A binder for this site has to satisfy a surface that is mostly polar, with serines, histidines and charged side chains set among a few aromatic rings. Polar groups give up water when they are buried, so they need well-placed partners, while the rings need something to rest against. The target is an HTH cro/C1-type domain-containing protein from the Terrabacteria group, possibly just one domain of it, and the binder is a 92-residue minibinder. All structures and binding changes here are computed, with nothing measured at the bench.

Target sequence: MELSIHERLKDLRVERGLTLEQLAEQTHLSKSALGSYEAEDFKDISHYALIKLAKFYGVTVDYLLGVAETKSHPNALSAPPLTASPVFANG

Starting binder: SNLNEPRRFAVVDMTGFSPEHKKPVIKLVENFEGTAVELAEKFAALVKEIKKAEKIEDVEIDEDDDGIISINVDYILNGKKRFSMVFIEAVN

Backbone model:
Amino acid sequence: MELSIHERLKDLRVERGLTLEQLAEQTHLSKSALGSYEAEDFKDISHYALIKLAKFYGVTVDYLLGVAETKSHPNALSAPPLTASPVFANG
Amino acid sequence: SNLNEPRRFAVVDMTGFSPEHKKPVIKLVENFEGTAVELAEKFAALVKEIKKAEKIEDVEIDEDDDGIISINVDYILNGKKRFSMVFIEAVN
Repeated sequence: MELSIHERLKDLRVERGLTLEQLAEQTHLSKSALGSYEAEDFKDISHYALIKLAKFYGVTVDYLLGVAETKSHPNALSAPPLTASPVFANG
Repeated sequence: SNLNEPRRFAVVDMTGFSPEHKKPVIKLVENFEGTAVELAEKFAALVKEIKKAEKIEDVEIDEDDDGIISINVDYILNGKKRFSMVFIEAVN
């Protein structure tokens, strides 16, 4: 069974031994928002918050969204460009 | 940048709104000129109106190292604590 984004976010925080207060302080995101992102109470995470969390944890946005199994890219580019989504192809 | 310097802002992102409520937030931010602290007050009032919130519990404002300002509003609706946020940047 694949981990949800909520579970992945919680696992990443717990791995680093951070409280929600410490995460909020370090990411400049609200503690209440971060708590909701880790719980299944919240229907979406802002794109800005998602990018900040990926950058903070050193993982890809693709990993957080459940598109990739790897927390980081061992090679520069992701797998071959997604056929329907050219956003990353024009580097 | 700083939270008390008058300026204009643009929306970077937002969360805690249904699609139909996003446009009023964008209009508030884009039509506003003043400090981010003053904008946070107006945003909290808009959240209360849009959500039909029973109570605004807290308004938090913070600025990150990239100069992006977050405004978070915690509110009570139907006895439950909820939140909405907007992320903004100064545009001059």

The starting binder presents four strands to the target. Its V12, D13, I68 and F87 gather around target Y48, while its D62, D64 and S70 meet target H28. Binder N72 and M85 touch target S30, binder D74 hydrogen-bonds to target S32, and binder F83 lies against a neighboring patch. Every substitution is on the binder, and each variant is built on and compared with the current lead, initially this starting design.

## Variant 1: D64->A/F83->L

D64->A/F83->L is predicted to be damaging. In the lead, D64 on strand 2 rests against target H28, hydrogen-bonds to target Y48 and forms a salt bridge with target K52. F83 on strand 4 covers target S32, A33, S36 and F42. Alanine has no carboxylate and leucine offers less surface than a ring, so either could be responsible. The variant has no reliable pose in which to check.

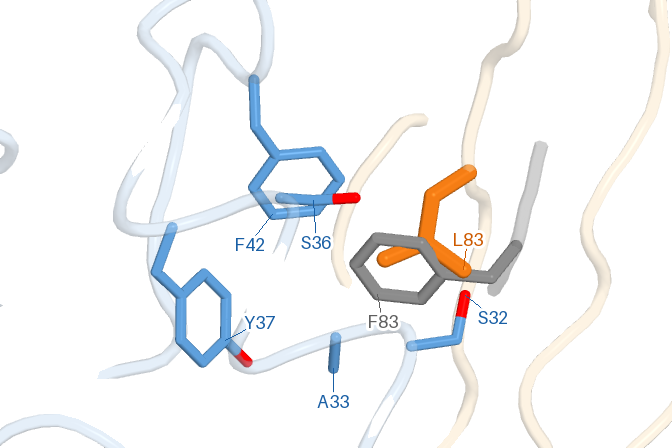
F83->L beside target S32, A33, S36, Y37 and F42, with the old side chain gray, the new one orange and target residues blue. Each close-up shows one of several predicted models, with close polar atoms joined by dashes; the discussion ignores those that don't recur across predictions.

## Variant 2: E63->D/F87->T

With E63->D/F87->T, the binder is predicted to bind more weakly. E63 on strand 2 only grazes target H28, whereas F87 on strand 4 lies against target L29 and Y48. Trading that ring for a small, polar threonine is the likelier cause, but the substitutions come together and the new complex cannot be placed with confidence.

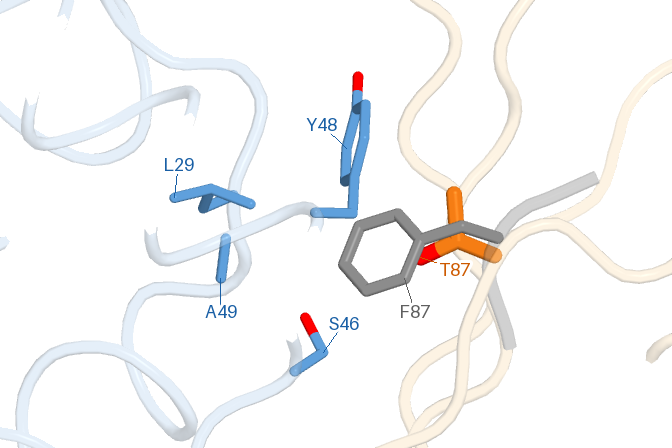
F87->T with target L29, S46, Y48 and A49.

## Variant 3: V12->T/F87->P

The prediction for V12->T/F87->P is weaker binding. Both original side chains, on strands 1 and 4, contact target Y48. Threonine puts a hydroxyl where valine has a methyl, and proline removes both the aromatic ring and a backbone NH of the kind strands use to pair. No dependable pose emerges, so lost nonpolar contact and a disturbed sheet both remain possible.

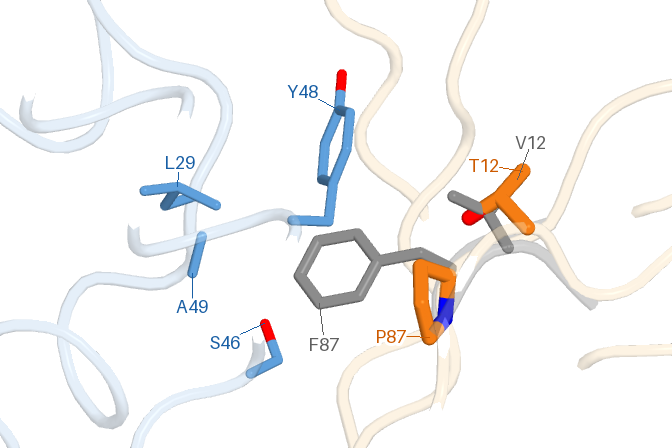
V12->T/F87->P near target L29, S46, Y48 and A49, with the variant laid onto the earlier design's pose.

## Variant 4: N4->Y/M85->N

N4->Y/M85->N is predicted to be advantageous, and it becomes the current lead. Loop position 4 makes no lasting target contact with either side chain. On strand 4, M85 lies against target S30, a contact the shorter asparagine gives up. Elsewhere, binder T15 now touches target D44 and hydrogen-bonds to the backbone of target S46, and the backbone of binder G16 bonds to target D44. Removing the methionine may let this edge settle closer, though neither substitution is tested alone.

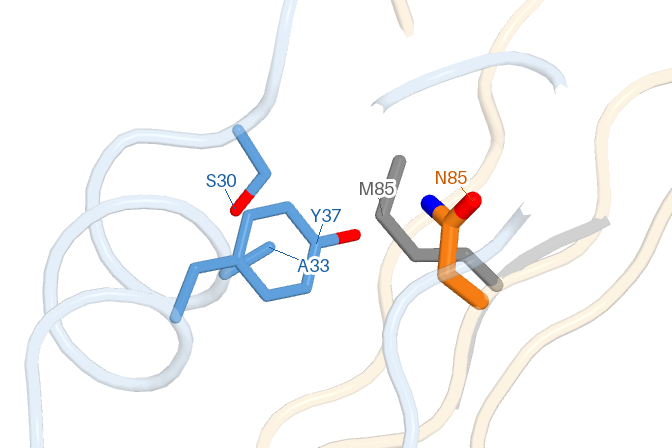
M85->N with target S30, A33 and Y37.

## Variant 5: F17->L/I68->V

F17->L/I68->V is predicted to bind much more tightly, so both substitutions join the current lead. Loop residue F17 brushes target D44, while leucine has no consistent contact here. On strand 3, valine keeps isoleucine's contact with target Y48 using one carbon fewer. Binder T15 moves to target H47, touching it and bonding to its backbone, and the T15 and G16 contacts gained in variant 4 disappear. Smaller side chains may ease the fit, but the contacts do not account for so large a gain.

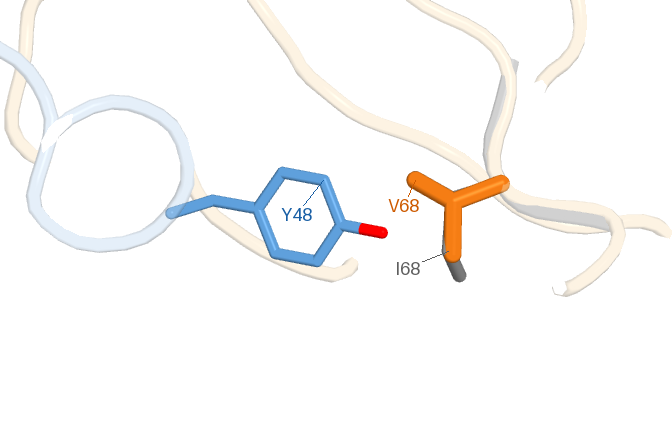
I68->V next to target Y48.

## Variant 6: E54->D/N85->E

E54->D/N85->E is predicted to be tolerated, with no real change, and the lead stays. Position 54 on strand 2 is out of steady contact before and after. N85 only skims target Y37 and S46, while the longer glutamate hydrogen-bonds to both. Those bonds may simply repay the cost of taking a carboxylate out of water.

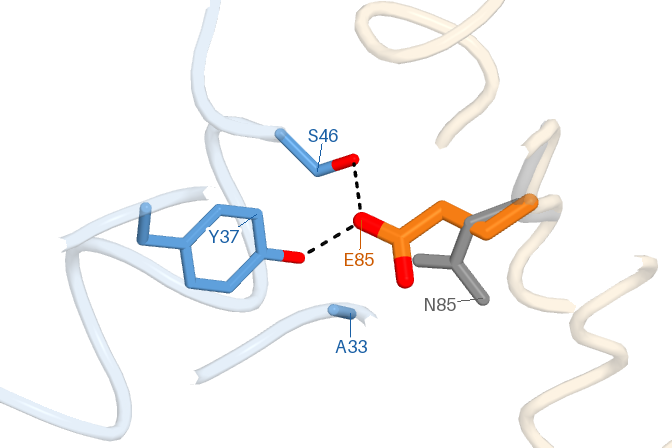
N85->E with target A33, Y37 and S46.

## Variant 7: E54->D

On its own, E54->D leaves predicted binding about the same and is not kept. The charge is conserved, and neither acid engages the target. This suggests that N85->E in variant 6 is also close to neutral, despite its new hydrogen bonds.

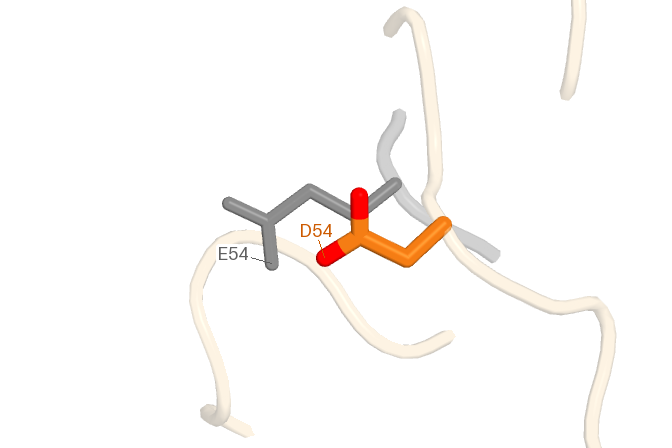
E54->D, with no target residue close enough to be drawn.

## Variant 8: D64->R

D64->R is predicted to be severely damaging. Aspartate here ties together target H28, Y48 and K52, while the arginine variant yields no trustworthy pose. A long, positive side chain facing target K52 would replace attraction with repulsion and could crowd the two rings. This single substitution shows that the position matters, and it makes the missing carboxylate a plausible contributor in variant 1.

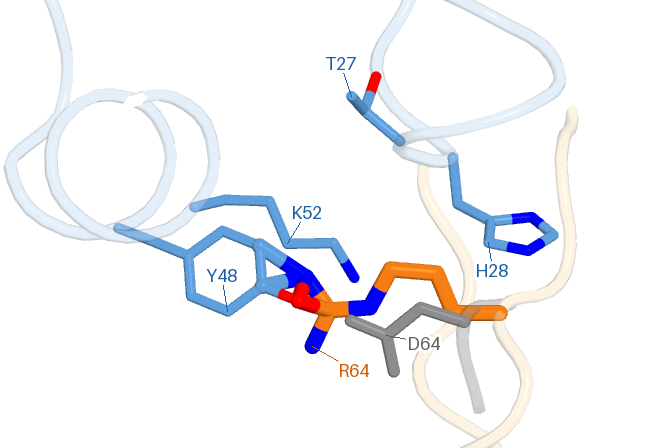
D64->R with target T27, H28, Y48 and K52.

## Variant 9: G16->A

Weaker binding is predicted for G16->A. The loop glycine hardly reaches target S46, and alanine's methyl sits against it more fully. More contact evidently need not help. The loop may need a backbone shape that glycine adopts most easily, or there may be too little room for a side chain.

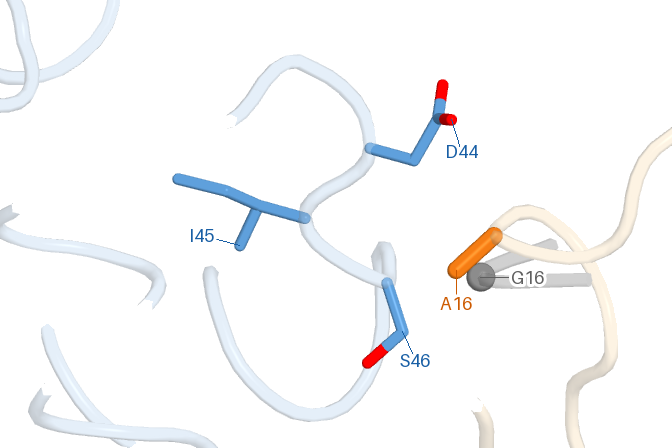
G16->A with target D44, I45 and S46.

## Variant 10: E63->Y/F83->L

The E63->Y/F83->L variant is predicted to bind far more weakly. Tyrosine at 63 grazes target H28 just as glutamate does. Leucine at 83 keeps target A33 and F42 but loses target S36. Binder D62 also lets go of target H28, and binder N72 loses its hydrogen bond to target S30. New bonds from binder N85 to target Y37 and S46, and contact between binder E60 and target S30, do not compensate. F83->L now appears in two unfavorable variants, which points to a need for the ring without proving it.

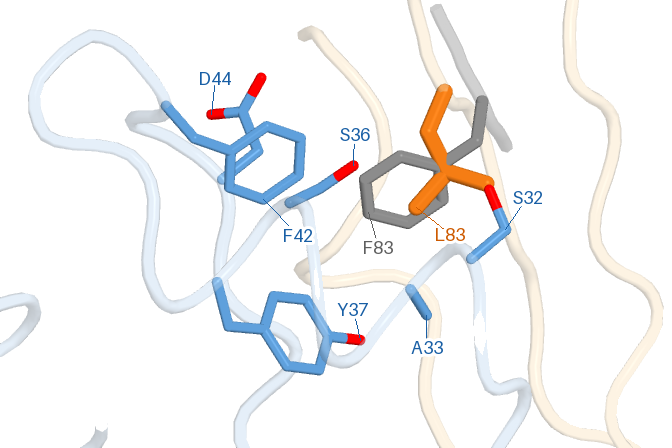
F83->L with target S32, A33, S36, Y37, F42 and D44.

## Variant 11: D62->Y

For D62->Y, the predicted effect is damaging. Aspartate on strand 2 both touches and hydrogen-bonds to target H28, whereas tyrosine only touches it. The binder shifts: its T15 leaves target H47 for S46 and the D44 backbone, its D13 gains contact with target S46, and its E60 loses a bond to target S30. A compact acceptor seems to suit the histidine better than a bulky ring.

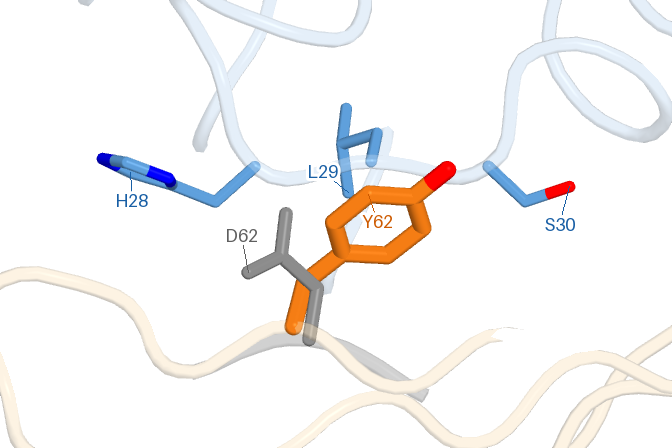
D62->Y with target H28, L29 and S30.

## Variant 12: E60->L

E60->L is predicted to be tolerated, with nothing gained, so the lead is unchanged. Glutamate on strand 2 hydrogen-bonds to target S30, and leucine makes no regular contact. The bond appears dispensable, perhaps because water can readily take its place.

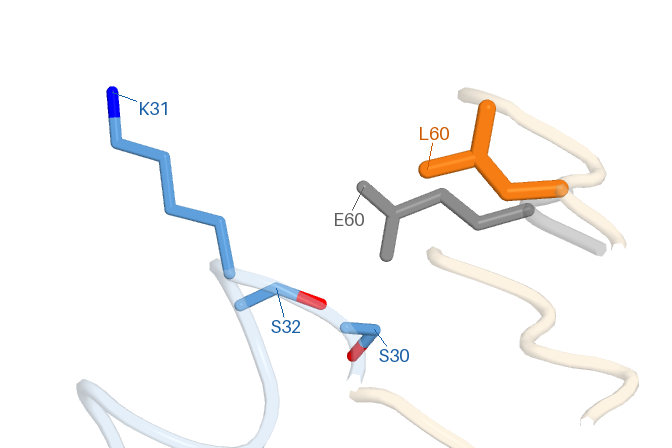
E60->L with target S30, K31 and S32.

## Variant 13: G16->N/N85->I

Predicted binding falls sharply with G16->N/N85->I. Asparagine at 16 brushes target D44 instead of S46. Isoleucine at 85 trades faint contact with target Y37 and S46 for faint contact with target S30 and A33. Binder T15 loses its bond to the target H47 backbone. The result fits the preference for glycine in variant 9, although a branched, nonpolar residue at 85 may add to the loss.

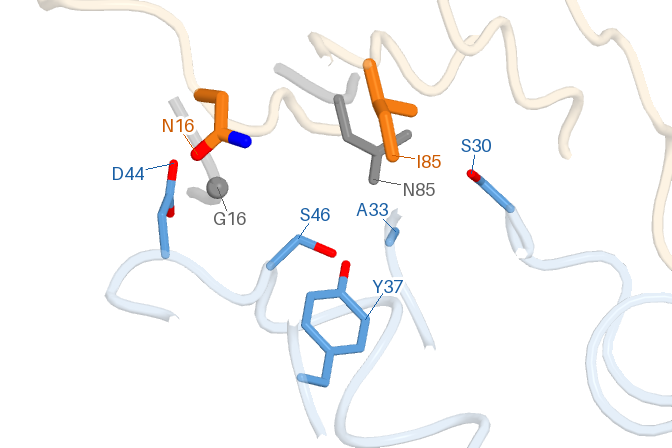
G16->N/N85->I with target S30, A33, Y37, D44 and S46.

## Variant 14: T15->E/V68->I

T15->E/V68->I makes no appreciable difference to predicted binding and is not carried forward. Glutamate on strand 1 gives up threonine's hold on target H47 and instead touches and hydrogen-bonds to target Y37 and S46, including the S46 backbone. Isoleucine at 68 still meets target Y48. Binder D13 gains contact with target S46, while binder E60 loses its bond to target S30. Either both substitutions are neutral or they cancel, so valine cannot safely be credited for variant 5.

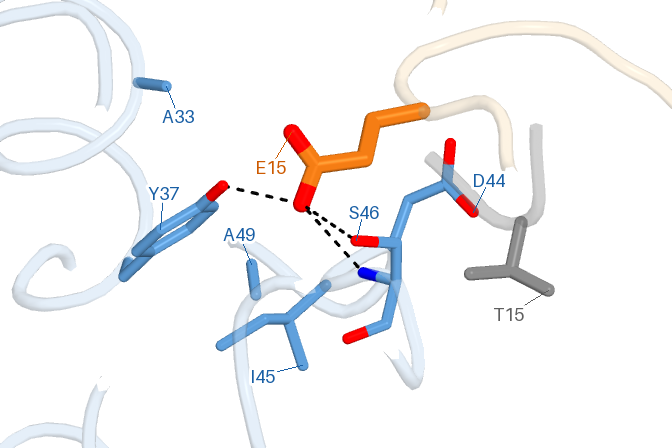
T15->E with target A33, Y37, D44, I45, S46 and A49, with the old binder laid onto the new pose.

## Variant 15: E60->Q

E60->Q is predicted to be neutral, and the lead stays. Glutamine keeps the hydrogen bond to target S30 without the charge. Together with variant 12, this suggests that position 60 needs neither the charge nor the bond.

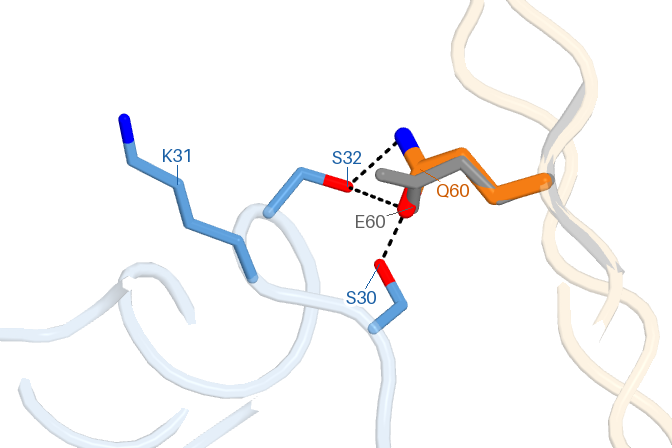
E60->Q with target S30, K31 and S32.

## Variant 16: P24->D

P24->D is predicted to bind more tightly and takes over as the current lead. Neither residue at this helix 1 position is in steady contact with the target. Binder T15 moves from target H47 to S46 and the D44 backbone, binder D13 gains contact with target S46, and the bond from binder E60 to target S30 goes. The same exchange accompanies a loss in variant 11, so it cannot explain the gain by itself. Replacing proline may relax the helix and the nearby loop.

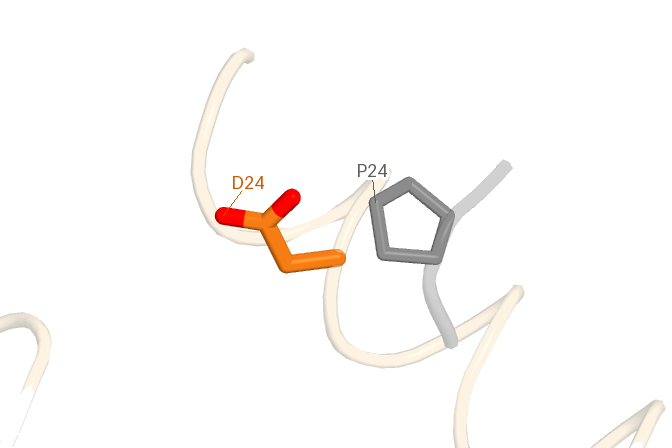
P24->D, with no target residue close enough to be drawn.

## Variant 17: M14->T/E63->S

M14->T/E63->S is predicted to be damaging. M14 on strand 1 lightly touches target S46, which threonine does not, and residue 63 gains a backbone hydrogen bond to target H28. The pose shifts, returning binder T15 to target H47 from D44 and S46 and pulling binder D13 off target S46. The new bond apparently does not pay for the rearrangement, and either substitution could be the cause.

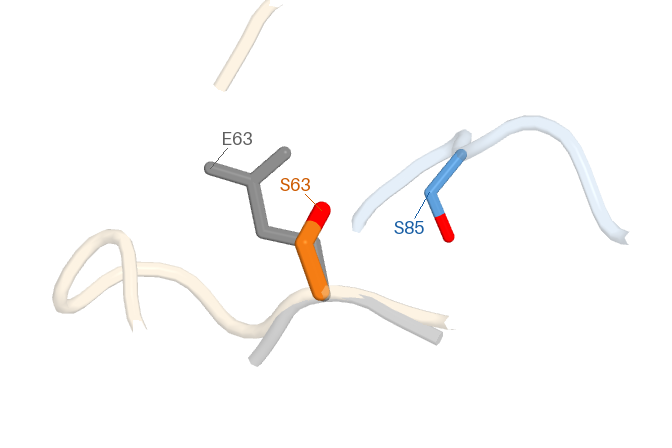
E63->S with target S85, with the old binder laid onto the new pose.

## What the predictions favor

The best design is variant 16, which carries N4->Y/F17->L/P24->D/I68->V/M85->N. It is predicted to bind far more tightly than the start, with a confidently modelled interface.

Final binder: SNLYEPRRFAVVDMTGLSPEHKKDVIKLVENFEGTAVELAEKFAALVKEIKKAEKIEDVEIDEDDDGVISINVDYILNGKKRFSNVFIEAVN

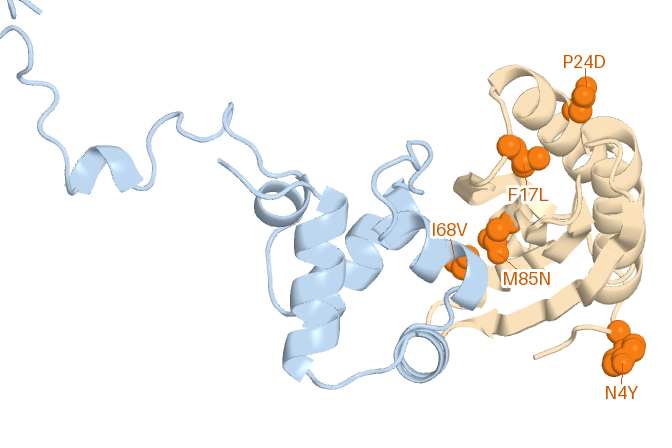
The whole final complex, with the target pale blue, the binder pale orange and the side chains that differ from the start as orange spheres.

The predictions favor short acids at binder 62 and 64, facing target H28, Y48 and K52, and these have the most direct support. Around target Y48, they favor nonpolar side chains: V12, valine or possibly isoleucine at 68, and F87, which also meets target L29. F83 covers target S32, A33, S36 and F42. The evidence for these nonpolar positions comes only from paired substitutions.

Polar contacts complete the modelled interface. Binder D13 bonds to target S46 and the backbone of H47 and Y48, and binder N72 and D74 bond to target S30 and S32. Target D44 is held by hydrogen bonds from binder T15 and the backbone of G16 and L17, plus a salt bridge from binder K22. Glycine is preferred at binder 16, asparagine or glutamate suits 85, and 54 and 60 accept the changes tried.

The predictions argue against a positive charge at binder 64, a bulky ring at 62, a side chain at 16 and, less certainly, smaller replacements for either interface phenylalanine. Extra hydrogen bonds alone do not reliably improve predicted binding, so they favor keeping these anchors and exploring the binder positions around them.